# Designing a nanobody against ribosomal protein uS15c

This site poses a mixed chemical problem: greasy side chains lie among charged and polar ones, across a helical surface and a loop near the end of the chain. A binder has to cover the former while leaving the latter with water or hydrogen-bond partners. The target is the small ribosomal subunit protein uS15c from Zygnematales, possibly just one domain of it.

Target sequence: MIQYCLLAKHSLFFEKQGSIEAQIASLTHRVIKLSLHLKNQKKDYASQRGLRKILGKRKRLLIYLLNTNPIQYEYLIKQLGIRGPKIESV

Starting nanobody: QVQLQESGGGLVQAGGSLRLSCAVSGSSGILLNMDWYRQAPGKQRELVASLTRSGTAYYADSVKGRFTITRDNAKNTVYLQMNSLKPEDTAVYYCHALYQSPGNPTRLYRYWGQGTQVTVSS

The predicted pose of the binder on its target:
Amino acid sequence: MIQYCLLAKHSLFFEKQGSIEAQIASLTHRVIKLSLHLKNQKKDYASQRGLRKILGKRKRLLIYLLNTNPIQYEYLIKQLGIRGPKIESV
Amino acid sequence: QVQLQESGGGLVQAGGSLRLSCAVSGSSGILLNMDWYRQAPGKQRELVASLTRSGTAYYADSVKGRFTITRDNAKNTVYLQMNSLKPEDTAVYYCHALYQSPGNPTRLYRYWGQGTQVTVSS
């Protein structure tokens, strides 16, 4: 599936293990897997809680990346096909 | 509230230079980044340069080595020095500020300036 291919490609691109980019890519892969699981196991509340924790951790890492390397942030969210944290327009 | 006012745009020949200014007035939350974006006709707005809270500057590949973002804290003004301008740099340039809520670190908000036109003729 194209999403899995993109995740594998993005993981290879971010070769530094433990880097913030690699962590965000890994968490995104876990979000996809857990979301697919929950489509068929809607009453798995432990997995629902786990998904919420993973989403929260990814959001915090995305905000950190945005604050420390905004160019890499823009590149990463496009490569992973994610929207990033919601930003209110004033 | 924060207001951003750009200035310094105009018409310049290829190879020339311009300096854009973005005067920041007012205050709000925690400032994370001060950025310059640009939007050419028929294209999406793109990040050109960013100055992080720590003072580190980042640039899009298309402008590296030609553009420099700086901040004058005394004047509360952010600058974009654009050297060796090319016709493909023609766009409306926008000043942008990203803020974080002091009471909720996952709550982000942004302010945009009105934009300033930069036109580079060949």
């Amino acid at each position: 599936m194209i999403q899995y291919c993109l995740l594998a490609k993005h993981s290879l691109f971010f070769e530094k293990q433990g880097s913030i980019e690699a962590q965000i890519a890994s968490l995104t892969h876990r979000v996809i897997k857990l979301s697919l699981h929950l489509k068929n196991q809607k009453k798995d509340y432990a997995s629902q809680r786990g998904l919420r924790k993973i989403l929260g951790k990814r959001k915090r890492l995305l905000i950190y990346l945005l604050n420390t390397n905004p160019i890499q942030y823009e590149y990463l969210i496009k490569q992973l096909g994610i929207r990033g944290p919601k930003i209110e327009s004033v | 509230q924060v207001q951003l006012q750009e200035s310094g745009g105009g018409l310049v020949q290829a190879g020339g230079s311009l300096r854009l200014s973005c005067a920041v007035s007012g205050s709000s939350g925690i400032l994370l980044n001060m950025d310059w974006y640009r939007q050419a006709p028929g294209k999406q707005r793109e990040l050109v340069a960013s100055l992080t809270r720590s003072g580190t500057a980042y640039y899009a590949d298309s402008v590296k080595g030609r553009f420099t973002i700086t901040r004058d804290n005394a004047k509360n003004t952010v600058y974009l020095q654009m050297n060796s301008l090319k016709p493909e740099d023609t766009a409306v340039y926008y000043c942008h500020a990203l803020y974080q809520s002091p009471g909720n670190p996952t709550r982000l908000y942004r302010y945009w300036g009105q934009g300033t036109q930069v036109t580079v003729s060949s």

Numbering is sequential along each chain, with no antibody scheme applied. All structures and binding outcomes here are computed predictions, with no affinity measurements behind them. Each design is made from the current lead, initially the starting nanobody, and compared with it.

## 1. Positions 32 and 106

With L to S at position 32 and T to W at position 106, predicted binding goes down. In the lead, binder L32 rests on target N67, and binder T106 on target K59 and I63. The variant has no reliable pose, so the lost leucine surface and the added tryptophan bulk both remain suspects.

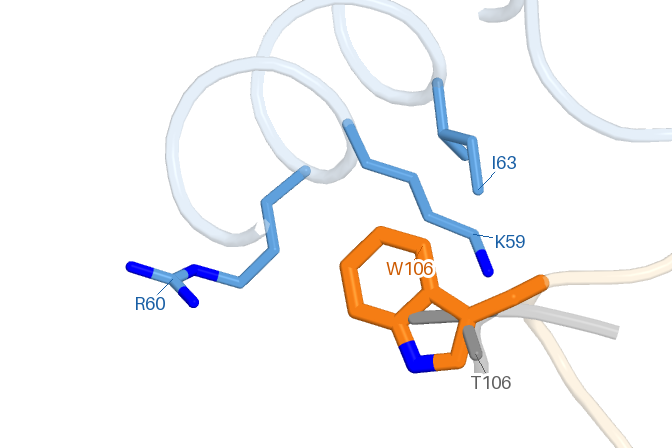
T to W at position 106 near target K59, R60 and I63, with the old side chain gray, the new one orange and target residues blue. Throughout, dashed lines are the polar contacts of just the one model drawn; only those that persist from model to model count as bonds in the text.

## 2. Positions 107 and 109

What happens with R to K at position 107 and Y to F at position 109 is that modelled binding stays about level. The arginine's salt bridge to target E88 gives way to a glancing lysine contact. Binder F109 covers target E88 and V90 as tyrosine does, and binder R110 gains contact with target S89. The salt bridge seems dispensable in this combination, but neither change is kept.

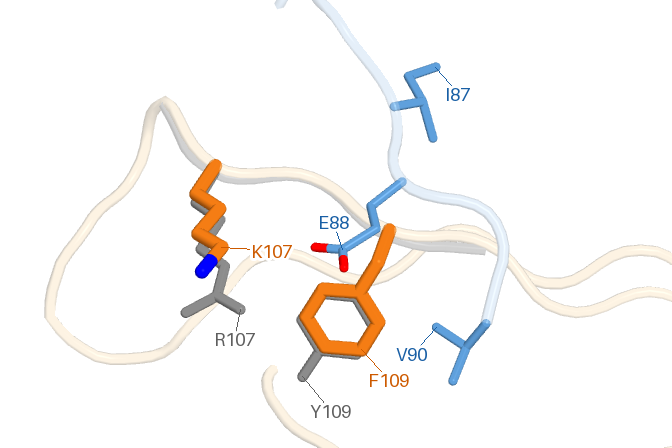
R to K at position 107 and Y to F at position 109, beside target I87, E88 and V90.

## 3. Position 109

With only Y to F at position 109 installed, the nanobody is predicted to be a roughly equivalent binder. The ring still lies against target E88 and V90, suggesting that the hydroxyl adds little. Elsewhere, binder L32 loses its packing on target N67. The lead stays.

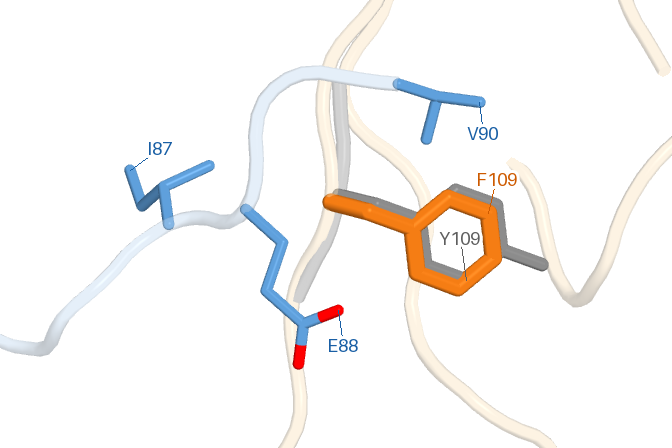
Y to F at position 109, beside target I87, E88 and V90.

## 4. Positions 98 and 111

Introducing L to N at position 98 and Y to F at position 111 is expected to lower binding. In the lead, these CDR3 residues meet nonpolar target groups: L98 touches L66 and I87, and Y111 touches V90. No dependable pose emerges for the variant. An amide may suit the greasy patch poorly, though neither change is tested alone.

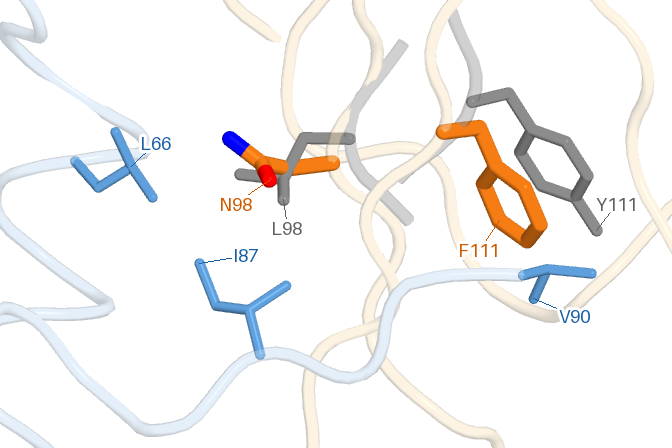
L to N at position 98 and Y to F at position 111, with target L66, I87 and V90.

## 5. Position 108

For L to I at position 108, predicted affinity falls below the current lead's. Binder L108 packs against target I63 and I87 while its backbone hydrogen-bonds to that of target E88. The isoleucine variant cannot be placed confidently. Since the two are isomers, shape is the likely issue: isoleucine branches right beside the backbone.

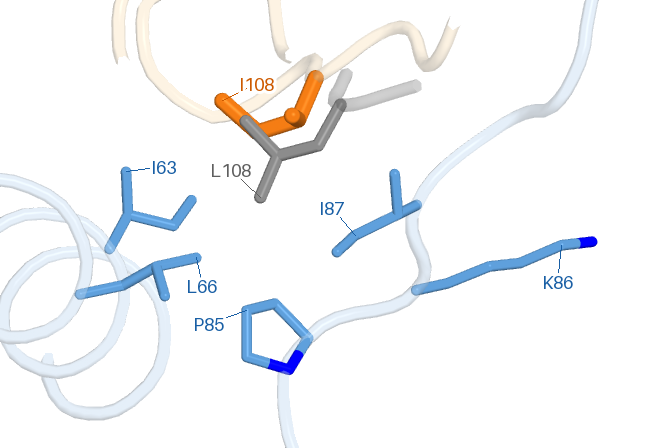
L to I at position 108, among target I63, L66, P85, K86 and I87.

## 6. Position 52

Changing T to N at position 52 leaves the modelled hold neither clearly tighter nor looser. In CDR2, threonine contacts target N67, T68 and P70, whereas asparagine only grazes the first two. Binder Y58 also loses contact with target I71. These losses appear to cost little, and the lead stays.

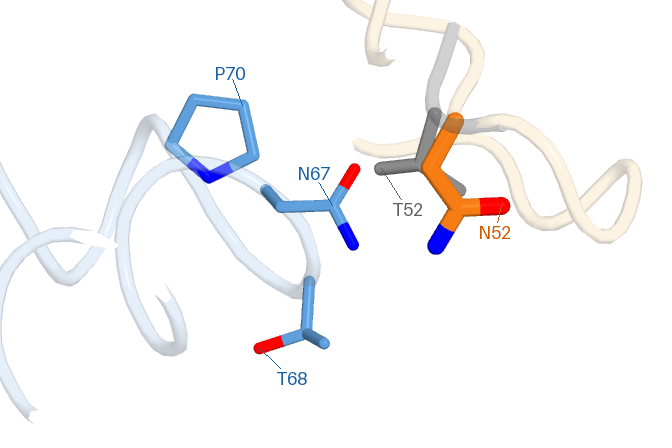
T to N at position 52, near target N67, T68 and P70.

## 7. Positions 98 and 108

With L to P at position 98 and L to I at position 108, computed binding goes down. Both leucines normally touch target I87, and the variant yields no trustworthy pose. Proline removes a backbone NH and could distort CDR3, but the isoleucine is already unfavorable alone, so proline's share is unknown.

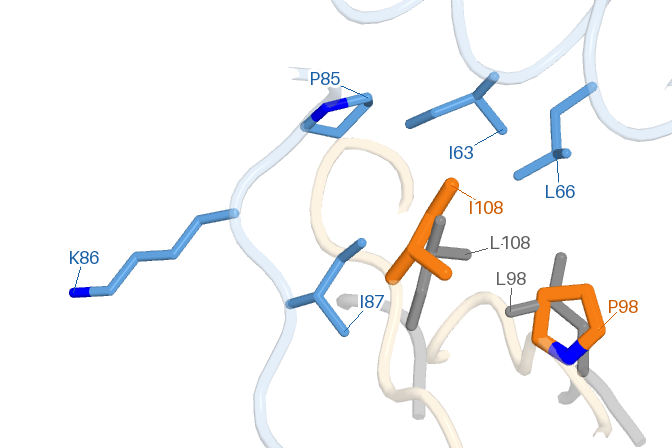
L to P at position 98 and L to I at position 108, with target I63, L66 and I87.

## 8. Position 50

What follows S to D at position 50 is a drop in predicted binding. The binder's small serine sits against target P70, and the aspartate variant has no convincing pose. A larger, charged group plausibly fits badly against the proline ring.

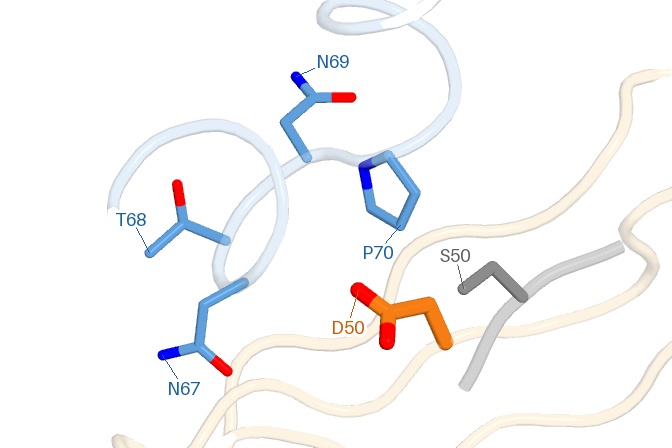
S to D at position 50, near target N67, T68, N69 and P70.

## 9. Position 58

With Y to N at position 58 installed, the nanobody is predicted to be a far superior binder. Tyrosine spans target T68 through I71 and hydrogen-bonds to the T68 backbone. Asparagine touches just N69 and I71, and binder L32 loses its packing on target N67. Fewer contacts do not explain the gain, though a smaller side chain may let CDR2 settle more easily. This becomes the current lead.

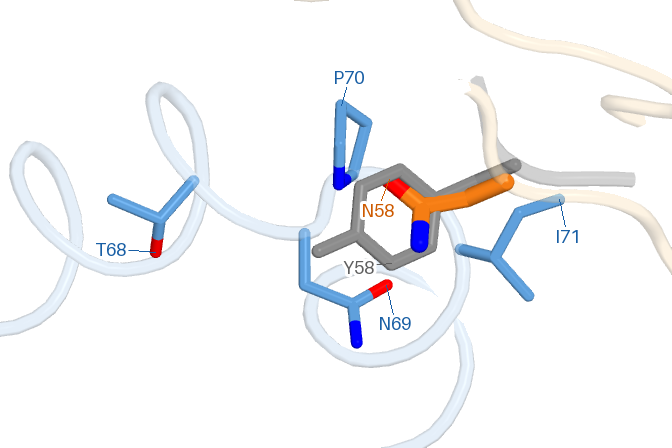
Y to N at position 58, beside target T68, N69, P70 and I71.

## 10. Positions 52 and 109

Introducing T to N at position 52 and Y to F at position 109 is expected to raise binding. Binder N52 trades threonine's broader packing for contact with target N67 and a hydrogen bond to its backbone, which binder N33 now also bonds to. F109 keeps the ring's contacts, while binder N58 leaves target I71. Each change is neutral alone in the starting nanobody, so the gain may depend on their pairing or on N58. Both carry forward.

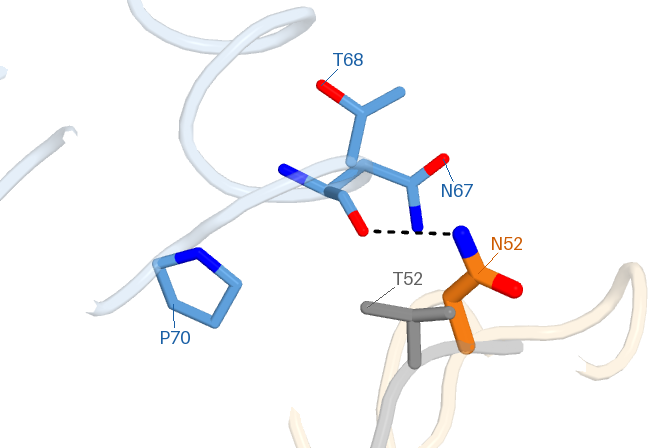
T to N at position 52, with target N67, T68 and P70.

## 11. Position 108

For L to F at position 108, predicted affinity falls far below the current lead's. The ring retains leucine's contacts and adds target P85. However, binder N33 loses its bond to the target N67 backbone, and binder N52 and R107 lose packing on target N67 and E88, respectively. The extra bulk may push the rest of the interface out of position.

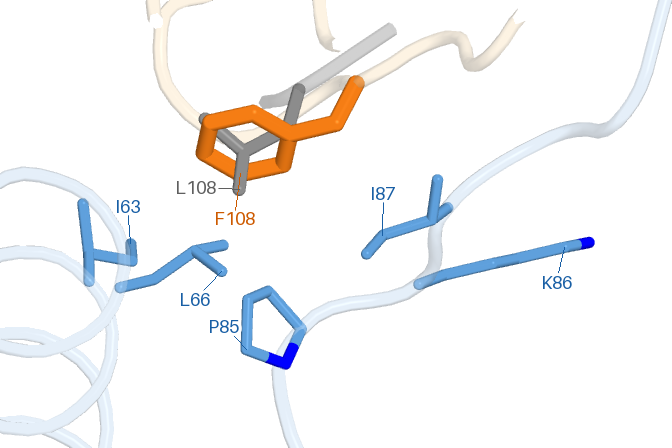
L to F at position 108, among target I63, L66, P85, K86 and I87.

## 12. Position 32

Changing L to M at position 32 tightens the modelled hold. In the lead, this CDR1 leucine only brushes target N67, whereas methionine lies across I63, L66 and N67. Its longer, flexible chain probably reaches nonpolar surface that leucine misses, outweighing a lost hydrogen bond from binder N33 to the target L66 backbone. M32 joins the current lead.

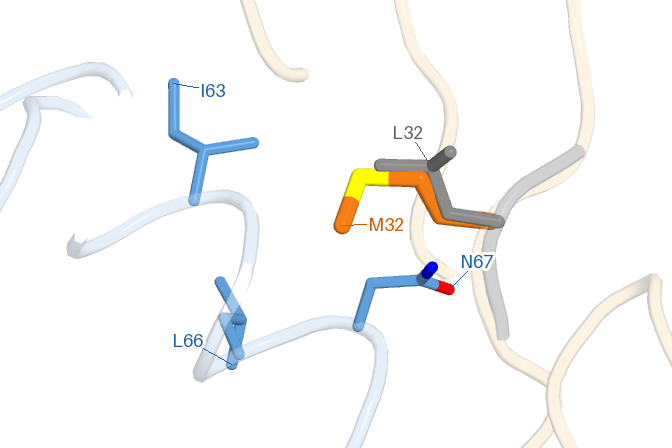
L to M at position 32, beside target I63, L66 and N67.

## 13. Position 50

With S to H at position 50, predicted binding goes down. Histidine keeps the contact with target P70, adds T68 and bonds to the N67 backbone, while binder T106 gains a bond to target K59. But binder N33 loses its bond to N67, and framework residues Y37 and L47 lose their contacts with target E74. As with aspartate, room may be limiting.

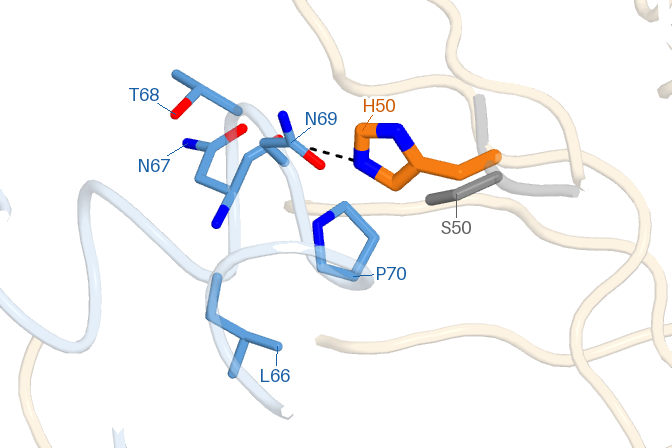
S to H at position 50, near target L66, N67, T68, N69 and P70.

## 14. Positions 34 and 108

What happens with M to I at position 34 and L to Q at position 108 is that computed binding barely moves. Neither residue at 34 steadily touches the target. Glutamine preserves leucine's contacts, perhaps because it has neither an early branch nor a ring. Binder N52 shifts its backbone bond from target N67 to T68, and binder M32 and N58 lose target I63 and P70, respectively. Neither change is kept.

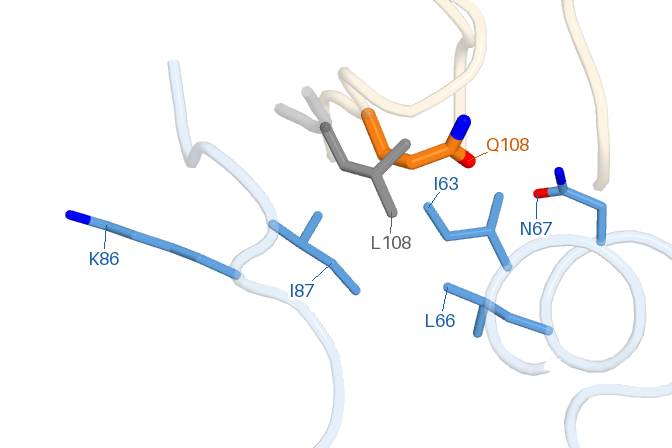
L to Q at position 108, with target I63, L66, N67, K86 and I87.

## 15. Positions 50 and 110

With S to T at position 50 and R to G at position 110 installed, the nanobody is predicted to be an inferior binder. Threonine still meets target P70. Glycine keeps the backbone bond to target E88 but gives up arginine's packing on I87, and may loosen CDR3. Binder N33 switches its bond from target N67 to L66, and binder N58 leaves P70. Either change could be responsible.

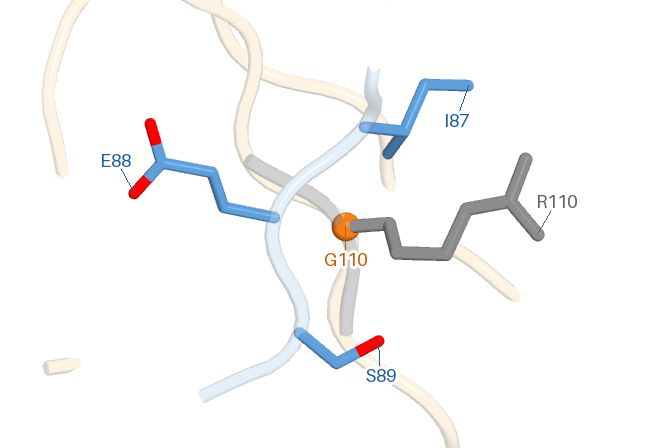
R to G at position 110, beside target I87, E88 and S89.

## 16. Position 105

Introducing P to L at position 105 is expected to leave binding essentially intact. Both side chains only skim target I63, so this CDR3 position seems peripheral. The lead stays.

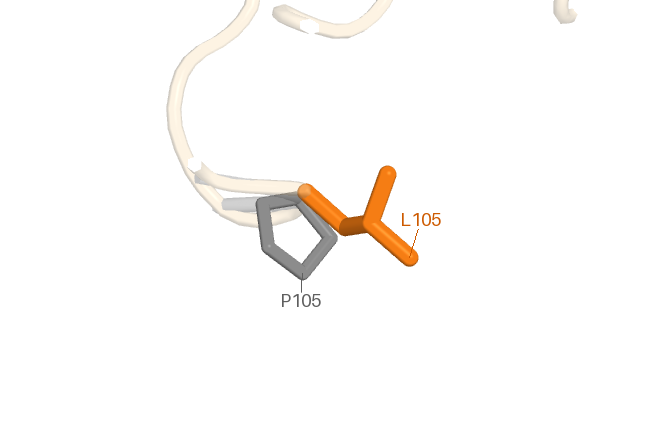
P to L at position 105, with no target residue close enough to be drawn.

## The resulting nanobody

The best design overall is design 12, carrying M32, N52, N58 and F109. It is predicted to bind far better than the start, with moderate confidence in the modelled interface.

Final sequence: QVQLQESGGGLVQAGGSLRLSCAVSGSSGILMNMDWYRQAPGKQRELVASLNRSGTANYADSVKGRFTITRDNAKNTVYLQMNSLKPEDTAVYYCHALYQSPGNPTRLFRYWGQGTQVTVSS

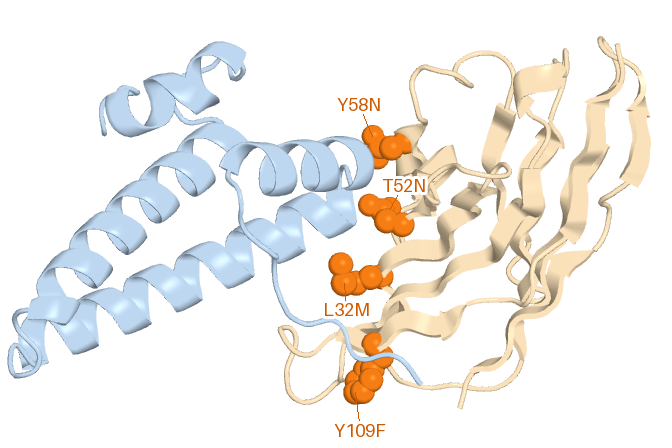
The final complex, with the target pale blue, the binder pale orange and side chains that differ from the start as orange spheres.

## What the predictions favor

Along the target's helical surface, the predictions favor a flexible, nonpolar methionine at binder position 32, covering target I63 and L66. Compact amides at binder 33, 52 and 58 hydrogen-bond to the backbone of target N67 and T68, with asparagine at 58 giving the largest predicted gain. A small serine at binder 50 suits target P70, while framework Y37 and L47 engage target E74.

At the target's terminal loop, binder 108 and 110 pair backbone to backbone with E88. Leucines at 98 and 108 and the arginine chain at 110 cover target I87, and either tyrosine or phenylalanine serves at 109.

The predictions argue against isoleucine or phenylalanine at 108 and aspartate or histidine at 50. Replacing L98, putting serine at 32 or tryptophan at 106, and removing the side chain at 110 also look risky, though these appear only in paired changes.